Biochemist: The nanobody covers a patch of strands, loops and helix on a bacterial cyclic diguanosine monophosphate-binding protein.

The target is: MDERRKFSRILFDTKARLFTESQVWETRILDLSLNGALVASPNDFSPEGNSLSLAFSLPESDVEVQMQTLIAHQKPGMIGLKCEHIDVESISHLRRMVELNLGDASLLNRELEHFIESHEKGD

The starting nanobody is: QVQLQESGGGLVQAGDSLRLSCTTSGSTSNIALVGWFRQAPGEEREFGASILRGGSTNYADSVKGRFTISRDNAKNTVYLQMNSLKAEDTAVYYCAAVEAGLFGYNPEYHYWGQGTQVTVSS

Structural biologist: All the structures and outcomes here are computed, and none is measured. Numbering runs sequentially along each chain, with no antibody scheme. Mutated residues are always the binder's, and the partners they touch are the target's.

Biochemist: The first trial is A100L/G104S, in CDR3. Ala100 rests on Asp31, while Gly104 only grazes Asp31, Ser33 and Leu38.

Structural biologist: It ranks higher than the start and becomes the current lead. Leu100 packs against Arg9 and Phe12 and forms a backbone hydrogen bond with Arg5; Ser104 forms one with Asp31. Better hydrophobic cover for Phe12 may help, though neither mutation is tested alone.

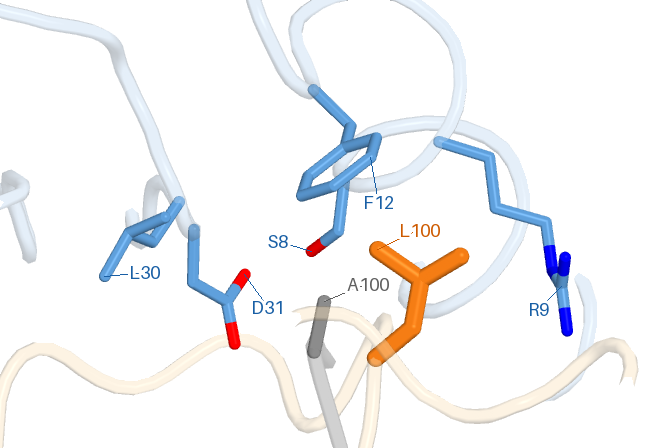
A100L near target Arg9, Phe12 and Asp31, with the old side chain gray, the new one orange and target residues blue. Each close-up shows one of several predicted models, with close polar atoms joined by dashes; the text goes by what most predictions agree on, which may be fewer bonds.

Biochemist: What about G101N/Y109Q, also in CDR3? Gly101 brushes Arg5, Ser8 and Asp31; Tyr109 lies on Met78 and hydrogen-bonds to Pro76's backbone.

Structural biologist: That is a far poorer predicted binder, with no reliable placement on the target. Losing the aromatic ring or glycine's flexibility could be responsible.

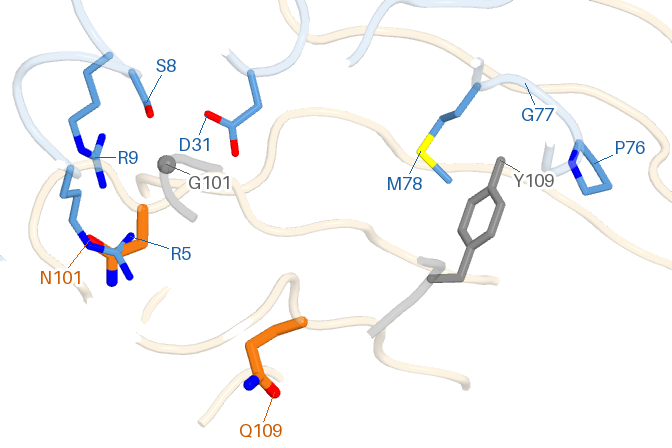
G101N/Y109Q laid onto the earlier pose, near target Asp31, Pro76 and Met78.

Biochemist: And R53N/L100V/L102I/S104L? Arg53 in CDR2 touches Phe12, Leu100 meets Arg5, Arg9 and Phe12, and Leu102 and Ser104 make backbone hydrogen bonds with Asp31.

Structural biologist: It ranks much lower. Asn53 and Val100 still reach Phe12, and Leu104 meets Arg4 and Ser33, but those bonds to Asp31 disappear. Valine also loses Arg5 and Arg9, perhaps because it branches so close to the backbone.

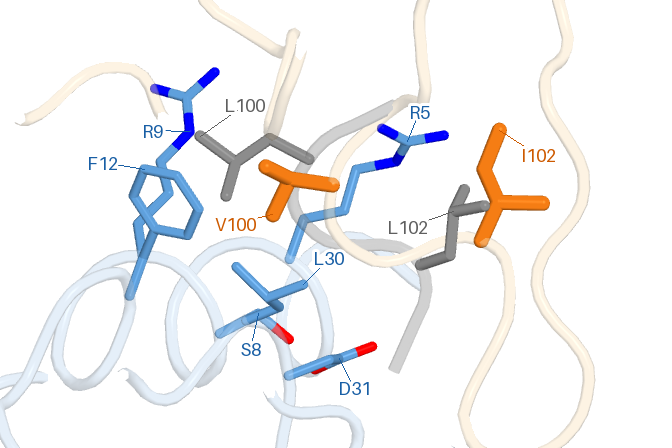
L100V/L102I near target Arg9, Phe12 and Asp31.

Biochemist: Take S29F/S56T/L102R/Y105F. Ser29 in CDR1 skims Arg9, Ser56 in CDR2 skims Arg28, and Leu102 bonds to Asp31. Tyr105 sits among Asn35 to Ala37, Ala72, His73 and Gly80 to Lys82.

Structural biologist: This comes out ahead in the prediction, and all four carry forward. Phe29 packs on Arg9 and Thr56 on Arg28, while Arg102 has no stable partner. Phe105 keeps Asn35, Gly36, Ala72, Leu81 and Lys82, suggesting that this pocket can do without a hydroxyl.

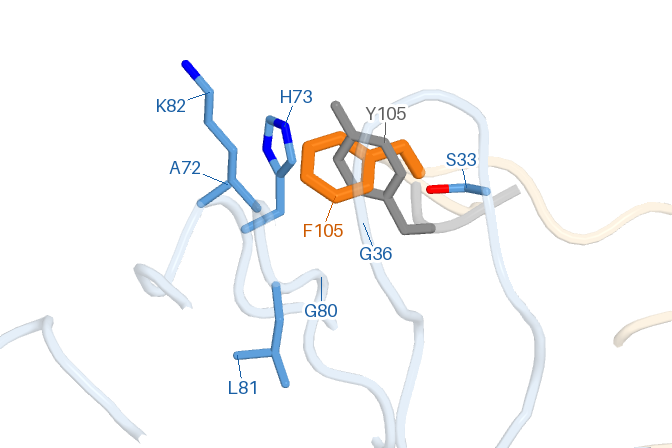
Y105F among target Gly36, Ala72, Leu81 and Lys82.

Biochemist: How does L52M/G101S/F103Y/P107R fare? Leu52 in CDR2 contacts Arg28 and Leu30, and Gly101 grazes Arg4 and Ser8. In CDR3, Phe103 covers Asp31 and Leu38, and Pro107 nestles against Leu38, Lys75 and Met78.

Structural biologist: It is predicted to be strongly deleterious, and the pose is uncertain. One suspect is arginine, which brings positive charge toward Lys75 and removes proline's rigidity.

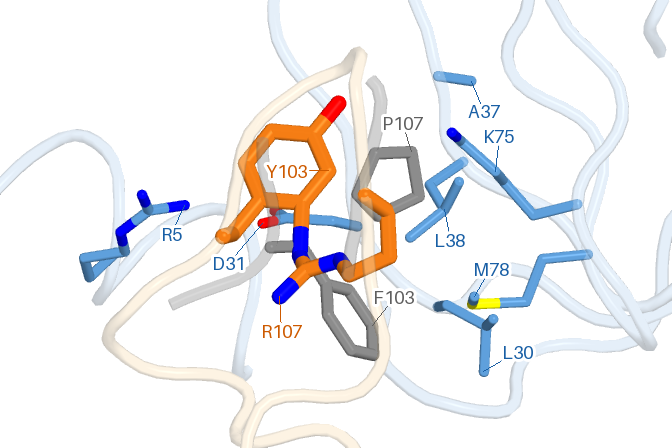
F103Y/P107R near target Asp31, Leu38, Lys75 and Met78.

Biochemist: Consider R53E/E99Q/F105E/P107T. Arg53 touches Phe12, Glu99 in CDR3 forms a salt bridge with Arg5, Phe105 occupies its pocket, and Pro107 lies against Leu38, Lys75 and Met78.

Structural biologist: It falls far behind in the prediction, although Glu53 gains a salt bridge with Arg9 and Gln99 hydrogen-bonds to Arg5. Glu105 finds no lasting contact and Thr107 hardly reaches the surface. The new charge pairing probably cannot repay the lost nonpolar packing.

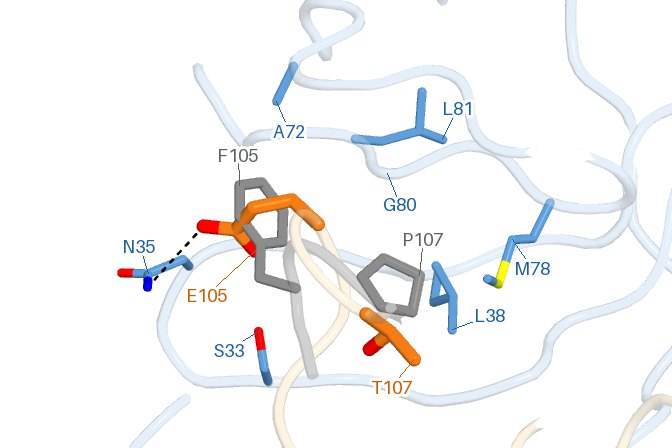
F105E/P107T near target Leu38, Ala72, Met78 and Leu81.

Biochemist: What of G54K/E99Y? Gly54 in CDR2 just reaches Asp13, and Glu99 pairs with Arg5.

Structural biologist: The pair is predicted to destabilize the complex greatly. Lys54 packs on Asp13 without a salt bridge, and Tyr99 has no steady partner. The binder's Leu100 loses Ser8 and Arg9, so the loop may be displaced.

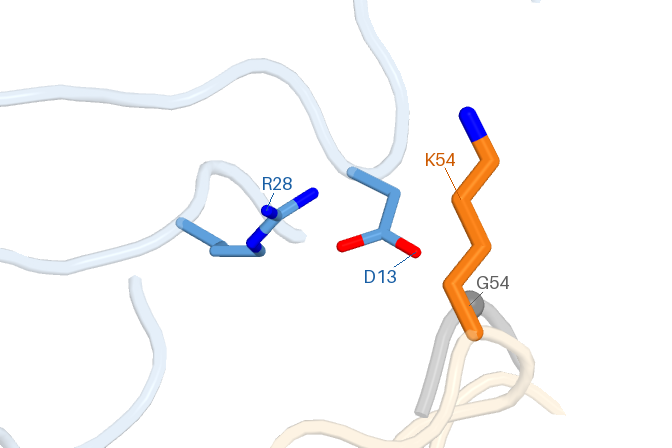
G54K near target Asp13 and Arg28.

Biochemist: And Y59Q/L100R/F105Y/P107L? Tyr59 in CDR2 has a backbone hydrogen bond with Asn43, and Leu100 covers Ser8, Arg9 and Phe12. Phe105 is in its pocket, and Pro107 against Leu38, Lys75 and Met78.

Structural biologist: It ranks far lower, with no dependable pose. Tyr105 was tolerated earlier, so I suspect the others more; Arg100, for instance, could repel the target's Arg9.

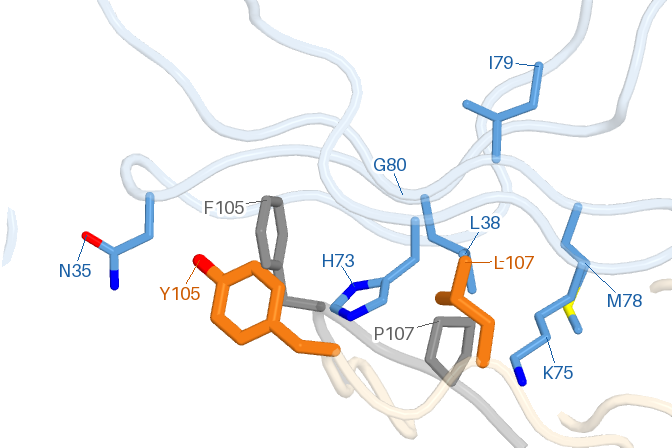
F105Y/P107L near target Asn35, Leu38, His73 and Met78.

Biochemist: G54W/L100Y/G101F/F103Y adds aromatic bulk. Gly54 skims Asp13, Leu100 covers Ser8, Arg9 and Phe12, Gly101 skims Arg4 and Ser8, and Phe103 meets Asp31 and Leu38.

Structural biologist: The result is a much poorer predicted binder. Trp54, Tyr100 and Phe101 all converge on Phe12, and Tyr103 makes a backbone hydrogen bond with Asp31. The binder's Phe29, Ala32 and Leu52 lose contacts, which suggests crowding.

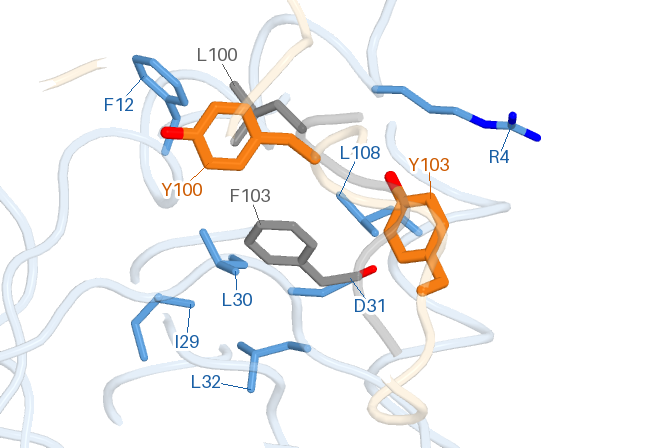
L100Y/F103Y near target Phe12, Leu30 and Asp31, with the old binder laid onto the new pose.

Biochemist: Then T56I/F105N/P107L/Y109W? Thr56 leans on Arg28, Phe105 fills its pocket, Pro107 meets Leu38, Lys75 and Met78, and Tyr109 holds Pro76 and Met78.

Structural biologist: It ranks well below the current lead, and cannot be placed with confidence. A small polar residue in the pocket and the missing proline are plausible causes.

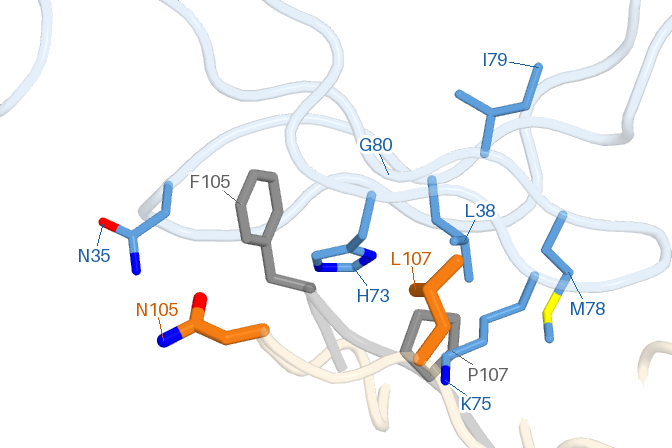
F105N/P107L near target Asn35, Leu38, His73 and Met78.

Biochemist: What about F105G/Y109W, replacing the pocket ring and the tyrosine on Pro76 and Met78?

Structural biologist: That is predicted to be deleterious, though less severely. Trp109 keeps Met78 and the hydrogen bond to Pro76's backbone, whereas Gly105 merely brushes Ser33 and His73. The vacated pocket is the likelier cost.

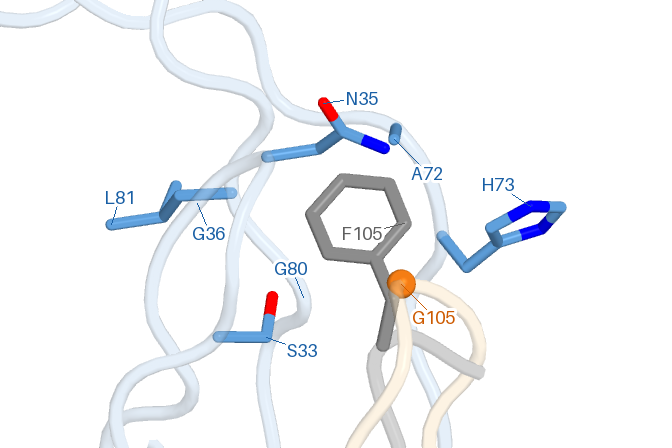
F105G near target Ser33, Ala72, His73 and Leu81.

Biochemist: And F29L/T57I/Y59D/Y109Q? Phe29 rests on Arg9, Thr57 and Tyr59 in CDR2 make backbone hydrogen bonds with Asn43, and Tyr109 holds Pro76 and Met78.

Structural biologist: It comes out far behind in the prediction, without a trustworthy pose. Both variants carrying Gln109 behave this way, hinting that a ring matters there.

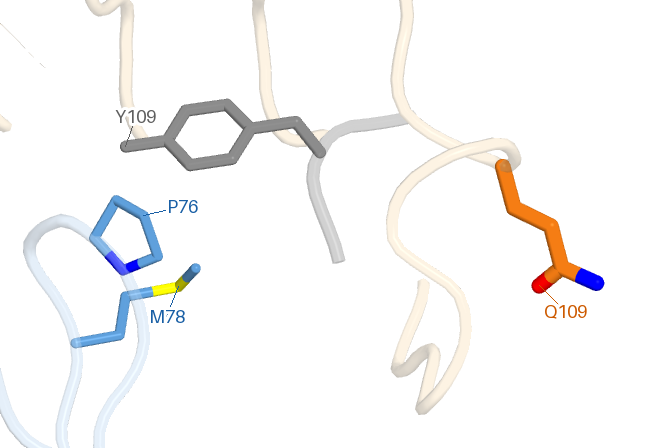
Y109Q laid onto the earlier pose, beside target Pro76 and Met78.

Biochemist: How about L33Y/L52Y? Leu33 in CDR1 touches Met78, and Leu52 touches Arg28 and Leu30.

Structural biologist: The prediction is strongly deleterious, and no convincing pose emerges. Tyrosine may be too bulky at one or both sites.

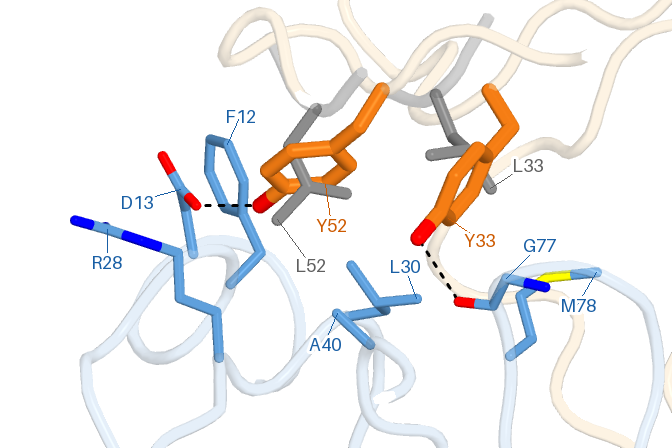
L33Y/L52Y near target Arg28, Leu30 and Met78.

Biochemist: Take S50N/L100M/R102S/N106M. Ser50 in CDR2 grazes Gly77, Leu100 covers Ser8, Arg9 and Phe12, and Arg102 has no fixed partner. Asn106 in CDR3 packs on His73 and hydrogen-bonds to Lys75.

Structural biologist: It ranks much lower. Asn50 stays marginal and Ser102 gains a backbone hydrogen bond with Asp31, but Met100 retains only Phe12, and Met106 only His73. The binder's Phe103 leaves Asp31 and Leu38, so CDR3 probably sits less well.

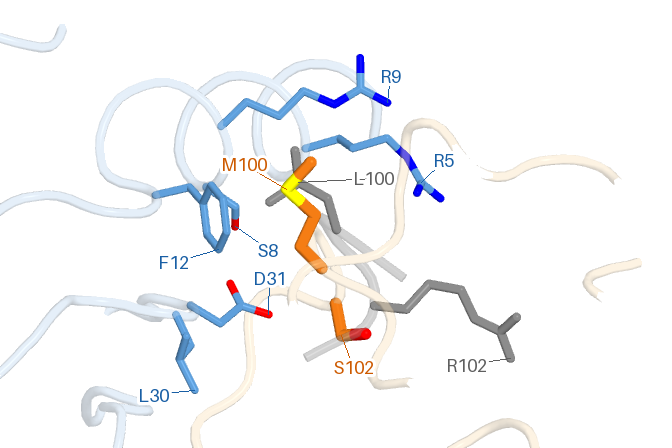
L100M/R102S near target Arg9, Phe12 and Asp31.

Biochemist: What does E99Q/F105L do? Glu99 pairs with Arg5, and Phe105 packs on Asn35, Gly36, Ala72, Leu81 and Lys82.

Structural biologist: It is a better predicted binder and becomes the current lead. Gln99 has no steady contact, so the salt bridge seems dispensable here. Leu105 packs on Ala72, Gly80, Leu81 and Lys82. Its shape may suit the pocket, but the contacts don't clearly explain the gain.

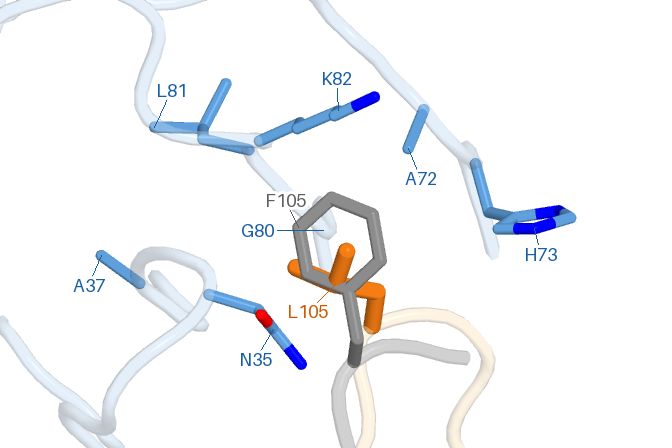
F105L among target Ala72, Gly80, Leu81 and Lys82.

Biochemist: And G101D/P107D? Gly101 brushes Ser8 and Asp31, and Pro107 lies against Leu38, Lys75 and Met78.

Structural biologist: These are predicted to destabilize the complex markedly. Asp101 only skims Arg5. Asp107 hydrogen-bonds to His73 and still meets Leu38 and Met78, where burying a charge is probably costly.

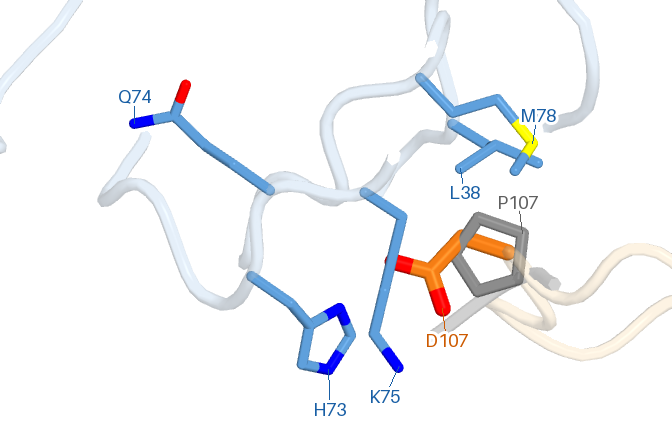
P107D near target Leu38, His73, Lys75 and Met78.

Biochemist: Which design is best overall?

Structural biologist: The one carrying S29F/S56T/E99Q/A100L/L102R/G104S/Y105L, which ranks far higher than the start and has a confidently predicted interface.

Its sequence is: QVQLQESGGGLVQAGDSLRLSCTTSGSTFNIALVGWFRQAPGEEREFGASILRGGTTNYADSVKGRFTISRDNAKNTVYLQMNSLKAEDTAVYYCAAVQLGRFSLNPEYHYWGQGTQVTVSS

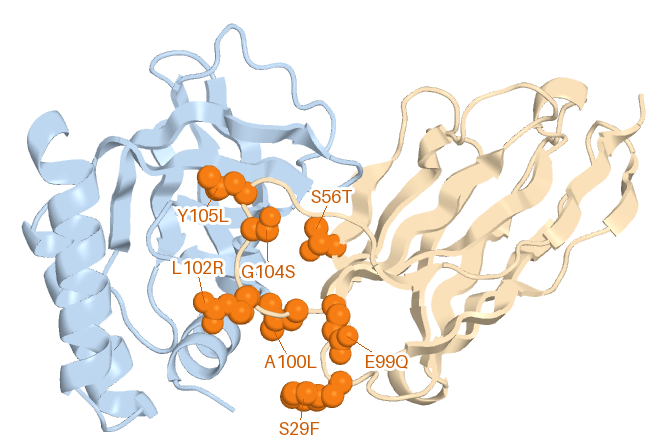
The final complex, with the target pale blue, the binder pale orange and side chains that differ from the start as orange spheres.

Biochemist: So what does this target want from a binder?

Structural biologist: The predictions favor well-fitted hydrophobic side chains in CDR3: Leu100 on the target's Arg9 and Phe12, Phe103 across Asp31 and Leu38, and leucine at 105 in the pocket by Ala72 and Leu81. They also favor Pro107 and Tyr109 around the target's Met78, with Asn106 hydrogen-bonding to Lys75. Beyond CDR3, the binder's Leu33 meets Met78, Leu52 covers Arg28 and Leu30, and residues 57 to 59 hydrogen-bond to Asn43.

They disfavor charged, small polar or absent side chains at binder position 105, replacing Gly101 or Pro107, and extra bulk at 33, 52 or 54. Since mutations always come in groups, each of these preferences is an inference.